Student: The target is the growth inhibitor PemK from Pseudonocardiales: MRRGELWRSPSSIRDRVVLLVTSQTLIDQGVTMLYAVEATADDPGPSLLTIPVLVAGQQHWLNIQRGLTRVYRGNLTESYGMAGPAVLEQLDALLRVALDL

The starting design is an 80-residue minibinder: SSSERIIRAFRKLVEGVPGPPLKRMAREALELLERLARGDARAPRELHQILLQAAIEAKNQPEARRRIQALIRIGQRFLQ

Predicted structure:
């Protein structure tokens, strides 16, 4: 389990995909609750706070304008692997915008 | 109009961006915002690309980074 990894996170409302943003140090320490950004399969339309990403070859968008979500480690069911380096660089830049860092 | 107010605020921030390379990207973003106001359907994608590039390039320049981040927040309000 790594920061920048895409995971399936089922919920009672919808089947979600999330990208983990919690620091790798905290992930390695086994923290139960992780912060993530949701990746959706629906095109969100015009936005400066979204990032295109492939999830198992299917087009998704990281939706930073909805902010961070919290996920329990135990609810993550399937890894889709790492988002690419370009996606992670864009994500870090836009998280700074969203979190005023 | 609210579009004109947003563009005016954006322009003021652009002129405060330090450093010629980043200021040029910020000025290009202003032109794209003005094209967006005129209904150019390609402007949103181009605005996203140039502002994201500017944010990445400014990451180790705190003053410039803060101004680019403010441009992104104002530009996002325009798209909302």
């Amino acid at each position: 389990m790594r920061r920048g990894e895409l995971w399936r996170s089922p919920s009672s409302i919808r089947d979600r995909v999330v990208l983990l943003v919690t620091s790798q140090t905290l992930i390695d320490q086994g923290v139960t609750m992780l912060y993530a950004v949701e990746a959706t399969a629906d095109d969100p339309g015009p936005s400066l706070l979204t990032i295109p990403v492939l999830v198992a070859g299917q087009q998704h968008w990281l939706n930073i304008q909805r902010g961070l979500t919290r996920v329990y480690r135990g609810n993550l069911t399937e890894s889709y692997g790492m988002a690419g380096p370009a996606v992670l660089e864009q994500l870090d830049a836009l998280l700074r915008v969203a979190l005023d860092l | 109009s609210s579009s004109e107010r947003i563009i005016r605020a954006f322009r003021k921030l652009v002129e405060g961006v330090p450093g010629p390379p980043l200021k040029r990207m910020a000025r290009e973003a202003l032109e794209l915002l003005e094209r967006l106001a005129r209904g150019d359907a390609r402007a949103p994608r181009e605005l996203h690309q140039i502002l994201l590039q500017a944010a990445i390039e400014a990451k180790n320049q705190p003053e410039a980074r803060r101004r680019i981040q403010a441009l992104i927040r104002i530009g996002q309000r325009f798209l909302q």

How does it sit on the target?

Tutor: Every structure and verdict on binding here comes from computation, not experiment. The binder uses helices 3 and 4. Its L47, H48, Q76 and L79 gather around the target's P46 to T50 stretch, mostly loop. Its L52, I56, Q69 and R73 follow the target helix carrying E89, Q90, L94, R96 and V97, while I72 touches both patches.

Student: What does I56K/K59D do?

Tutor: It ranks far worse than the start, with no reliable placement. On helix 3, I56 rests against target E89 and Q90, and K59 grazes E89. Losing hydrophobic packing or bringing two acids together could be responsible.

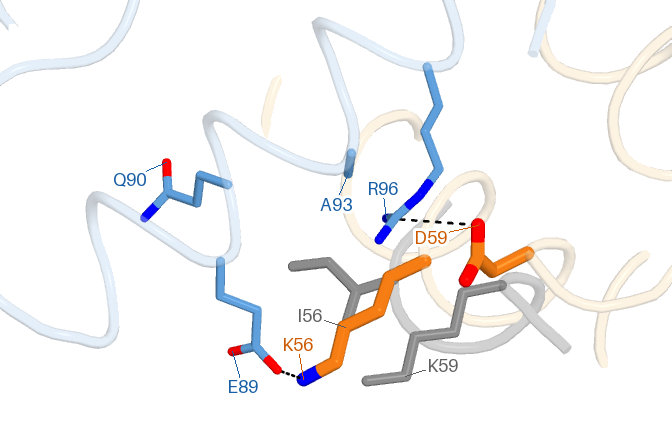
I56K/K59D near target E89, Q90, A93 and R96, with old side chains gray, new ones orange and target residues blue. In every panel, a dashed line is a polar contact in that particular model; the discussion ignores those that don't recur across predictions.

Student: And L52A/R73Q?

Tutor: This mutant is computed to be unfavorable. Alanine keeps target Q90 but no longer reaches L94, while glutamine gives up arginine's salt bridge to target D100 and hydrogen bond to the V97 backbone. Either swap might carry the cost.

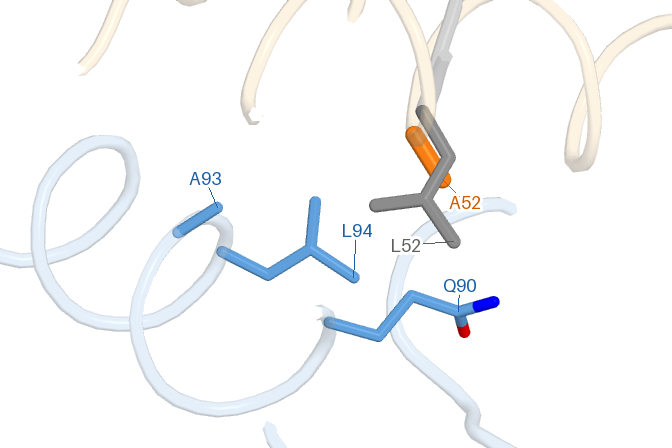
L52A beside target Q90, A93 and L94.

Student: What about I6T, in helix 1?

Tutor: It ranks worse. Neither residue steadily touches the target, although binder R73 loses its bond to the target backbone. Threonine may weaken the helical bundle, but direct contacts offer no explanation.

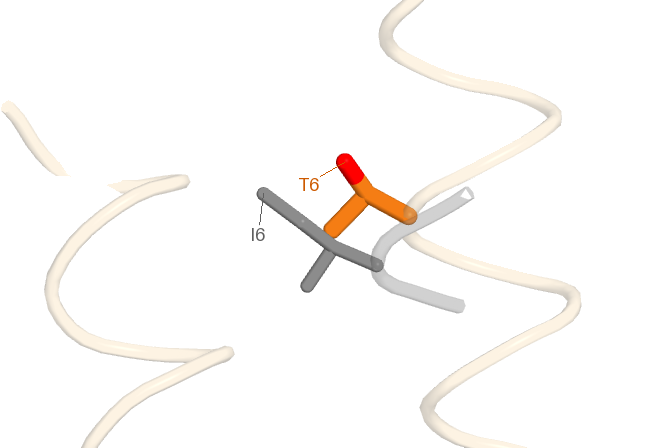
I6T, with no target residue close enough to draw.

Student: And S3D, in the same helix?

Tutor: The calculation disfavors it. This position is also off the interface. Binder L47 loses its packing against target L48, for no evident reason.

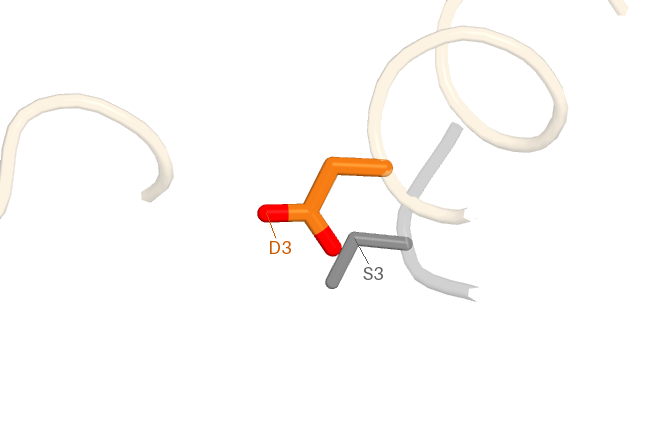
S3D, with no target residue in range.

Student: How does L47K/G75L fare?

Tutor: It is predicted to destabilize the complex greatly, leaving no dependable pose. In the parent, L47 packs against target L48 and G75 just brushes it. A charge beside that leucine, or bulk where glycine leaves room, could spoil the fit.

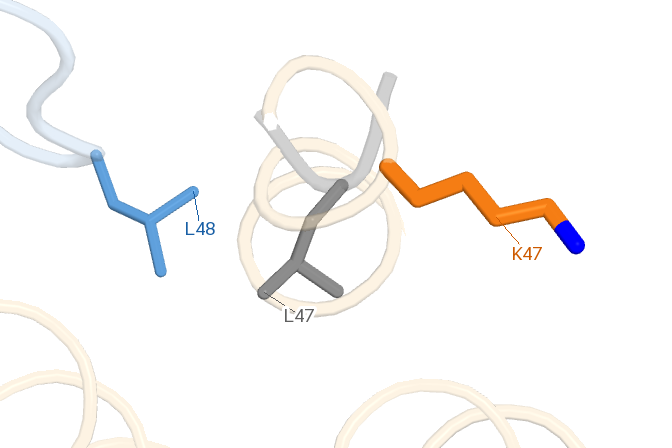
L47K next to target L48.

Student: What happens with I56Y/Q80L?

Tutor: It ranks far worse, and its docking is uncertain. Tyrosine may be too large for isoleucine's place against target E89 and Q90. However, the binder's terminal Q80, which grazes target Q65, changes too.

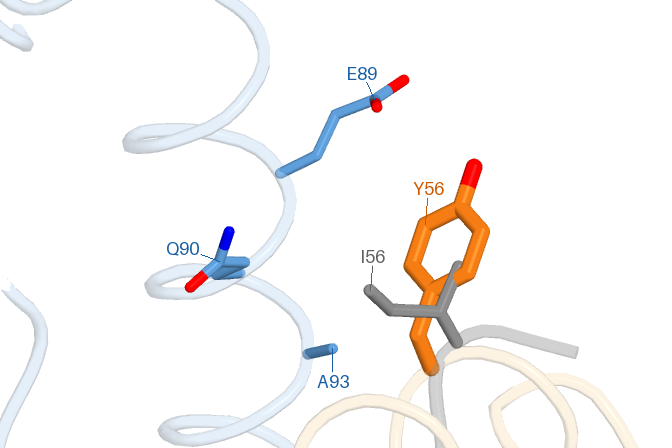
I56Y near target E89, Q90 and A93.

Student: And L47Y/Q80L?

Tutor: This pair is strongly disfavored, again without a settled pose. Tyrosine could crowd target L48, but both mutants share Q80L, so neither tyrosine can be blamed alone.

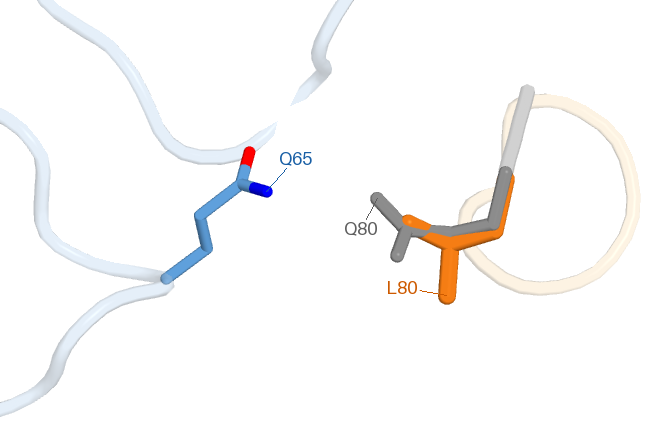
Q80L near target Q65, with the mutant laid onto the parent's pose.

Student: What of I56L/Q76W?

Tutor: It is expected to hurt badly, and no convincing complex emerges. Binder Q76 hydrogen-bonds to target S47, Q65 and the L48 backbone, and lies against L49. Tryptophan probably cannot replace an amide that both donates and accepts hydrogen bonds, though the altered branching at binder position 56 may also matter.

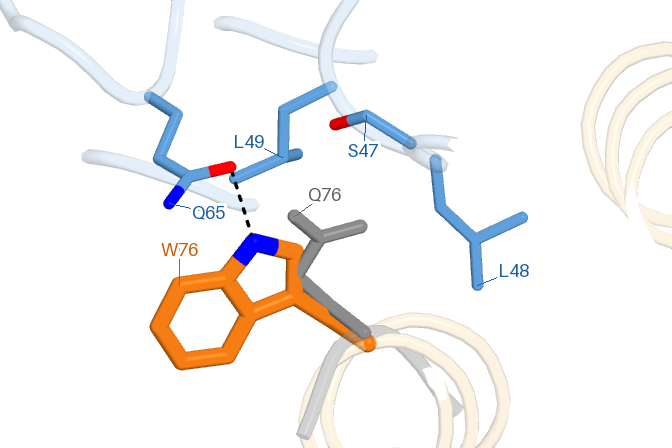
Q76W among target S47, L48, L49 and Q65.

Student: How about M25Q/P44L?

Tutor: It ranks far better and becomes the parent. Binder P44 only skims target P46 and L48, whereas L44 packs against P46. Binder H48 gains a hydrogen bond to the target L48 backbone, and R65 no longer sits close to the like charge of target R96, though I72 leaves target L48. Leucine plausibly adds hydrophobic surface and suits helix 3 better. Position 25, in helix 2, makes no steady contact, but its share cannot be separated.

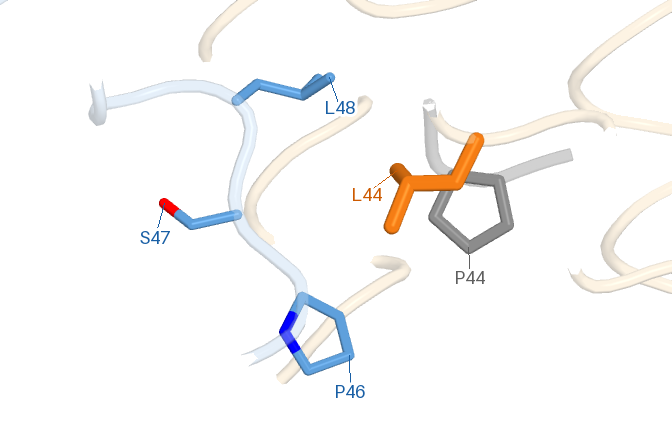
P44L beside target P46, S47 and L48.

Student: From that parent, what does L47F/Q76Y do?

Tutor: It is computed to be highly unfavorable, with no trustworthy placement. Both swaps put rings where the parent meets target L48, possibly crowding the loop and breaking the glutamine's hydrogen bonds.

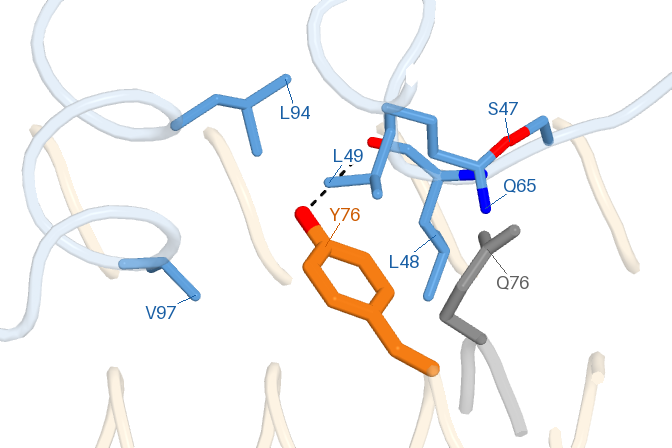
Q76Y with target S47, L48, L49, Q65, L94 and V97.

Student: And G75S alone?

Tutor: It ranks far worse, and the binder has no clear pose. Glycine in helix 4 scarcely touches target L48, so its value may be the space it leaves, which even serine would reduce.

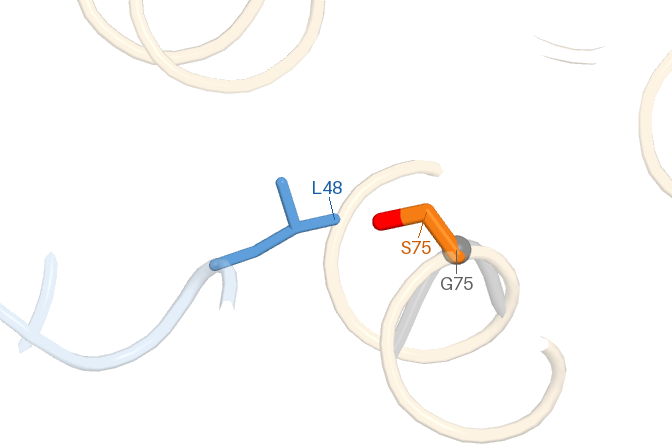
G75S by target L48, with the mutant laid onto the parent's pose.

Student: What does L52F change?

Tutor: The ranking stays about level, so the parent stands. Phenylalanine keeps target Q90 and L94 and adds A93, but binder H48, Q69 and Q76 each lose a hydrogen bond. Those changes may cancel.

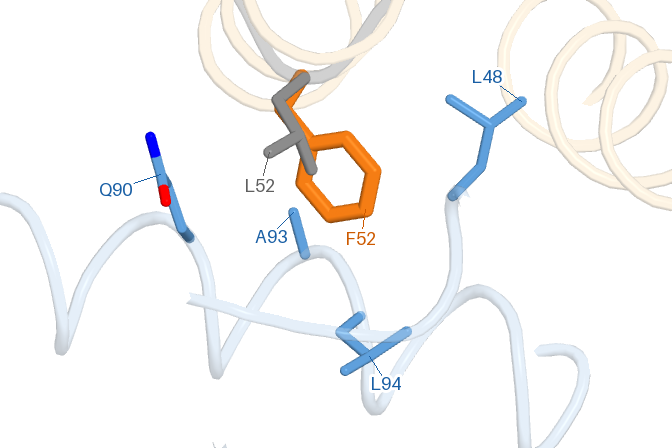
L52F among target L48, Q90, A93 and L94.

Student: And R73L?

Tutor: The calculation favors it, and it is carried forward. Leucine still packs against target V97, while dropping the bond to its backbone and the salt bridge to D100. Binder K59 gains packing with target R96, and R65 with target L101, although Q69 and Q76 each shed a hydrogen bond. Exposed salt bridges often contribute little, so the packing may outweigh those losses.

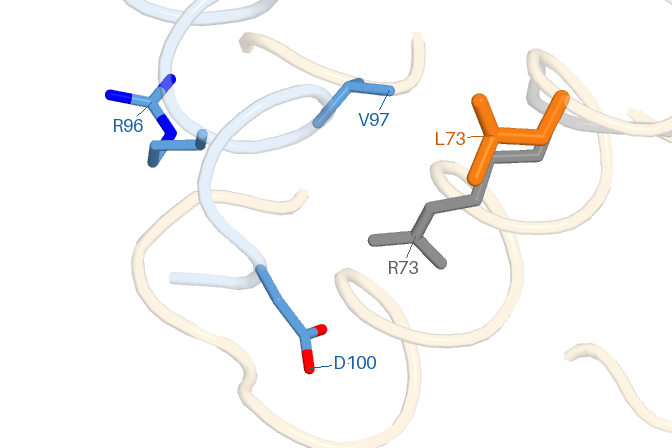
R73L near target R96, V97 and D100.

Student: How does Q76G/L79T compare?

Tutor: It is predicted to destabilize the complex severely, and no firm pose remains. Glycine removes the side chain bonding to target S47 and L48, and threonine shortens the one covering P46, S47 and L48. Both also tend to weaken helices.

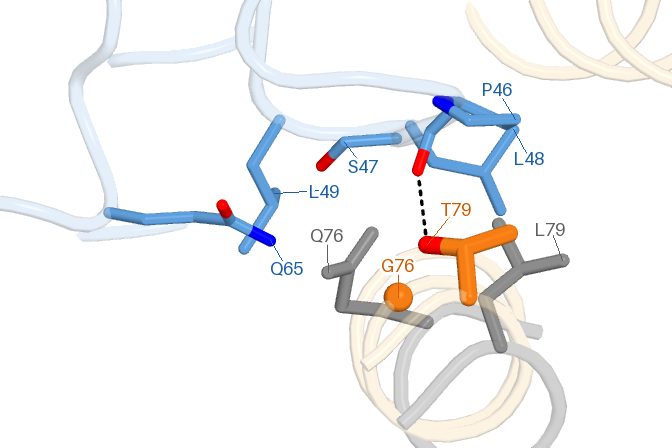
Q76G/L79T beside target P46, S47, L48, L49 and Q65.

Student: What about L44F/L73I?

Tutor: It is computed to be roughly neutral and is not kept. Phenylalanine adds target S47 to the P46 contact, and isoleucine holds V97, while binder H48 loses its bond to the target L48 backbone. Both positions seem to tolerate another hydrophobic shape.

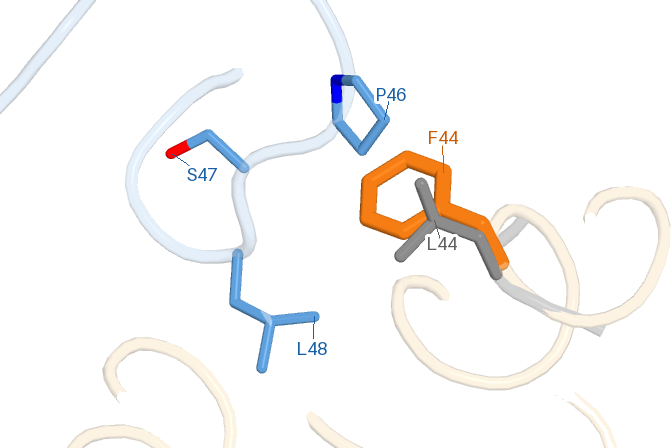
L44F against target P46, S47 and L48.

Student: And Q69M?

Tutor: That swap is expected to hurt considerably. Glutamine lies against target R96 and V97, but methionine keeps only V97. Despite some new contacts elsewhere, binder L73 loses target V97, H48 loses a hydrogen bond, and R65 approaches the positive target R96. A polar residue here may keep helix 4 seated.

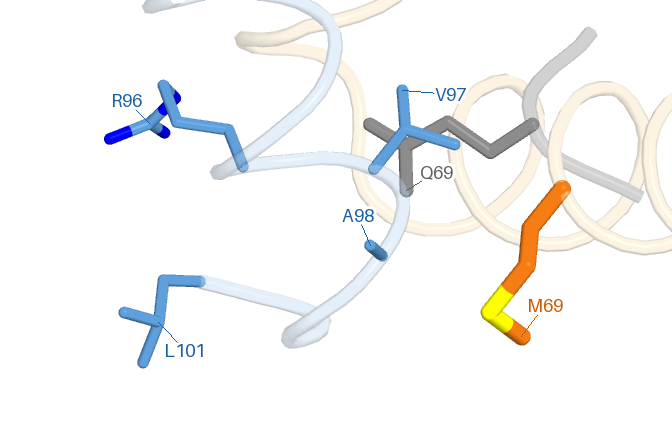
Q69M near target R96, V97, A98 and L101.

Student: What comes of R65K/L73R?

Tutor: It ranks about the same, leaving the parent unchanged. Lysine keeps the bond to the target L101 backbone but not the packing, and R73 trades packing on target V97 for its earlier backbone bond and D100 salt bridge. So leucine is not the only workable choice at 73, at least alongside K65.

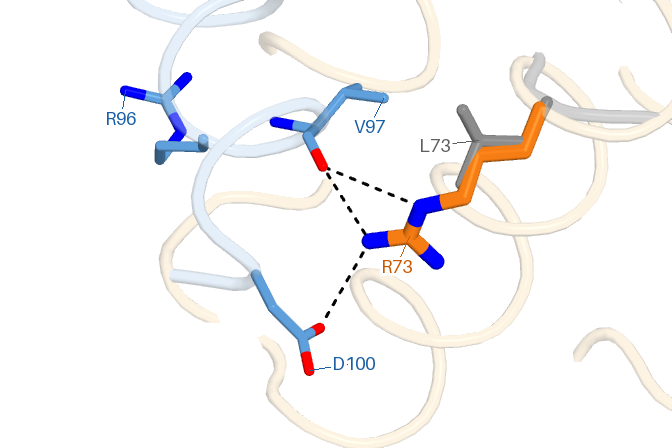
L73R beside target R96, V97 and D100.

Student: And A55L?

Tutor: It is heavily disfavored. Alanine on helix 3 only grazes target A93 and R96. Leucine packs against A93 and V97, but binder K59 and Q69 lose their packing with target R96, and R65 with target L101. The extra bulk may wedge the surfaces apart.

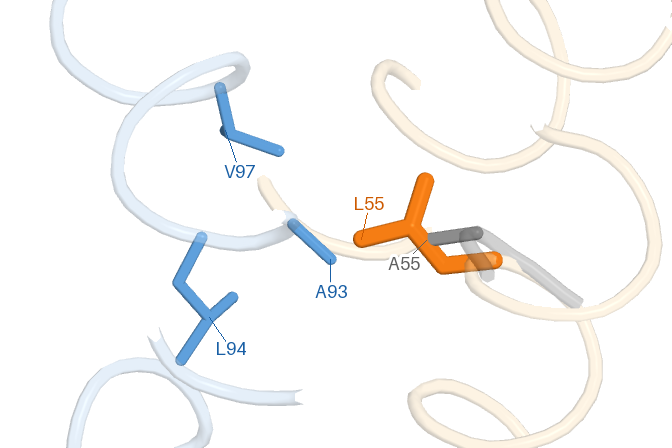
A55L facing target A93, L94 and V97.

Student: Which design is best overall?

Tutor: M25Q/P44L/R73L, which ranks far better than the start and has a confidently predicted interface: SSSERIIRAFRKLVEGVPGPPLKRQAREALELLERLARGDARALRELHQILLQAAIEAKNQPEARRRIQALILIGQRFLQ

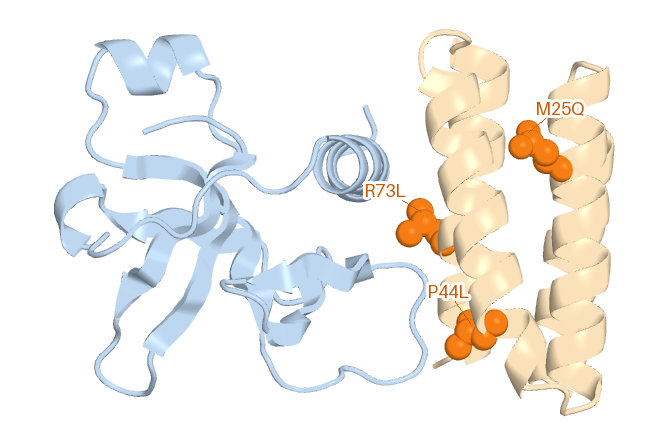
The final complex, with the target pale blue, the binder pale orange and the M25Q/P44L/R73L side chains as orange spheres.

Student: So what does this target want from a binder?

Tutor: The predictions favor hydrophobic cover for the target's P46 to L48 loop from binder L44, L47 and L79, with H48 and Q76 supplying hydrogen bonds to the target backbone. Along the target helix, they favor leucine or phenylalanine at 52, isoleucine at 56, glutamine at 69 and leucine at 73, where isoleucine or arginine also passes in combination. K59 and R65 add packing with target R96 and L101.

They also favor keeping binder A55 and G75 small, and avoiding methionine at 69, threonine at 6 and aspartate at 3. Lysine or rings at 47 and 56, and replacements for Q76, look risky too, though that evidence comes only from paired swaps.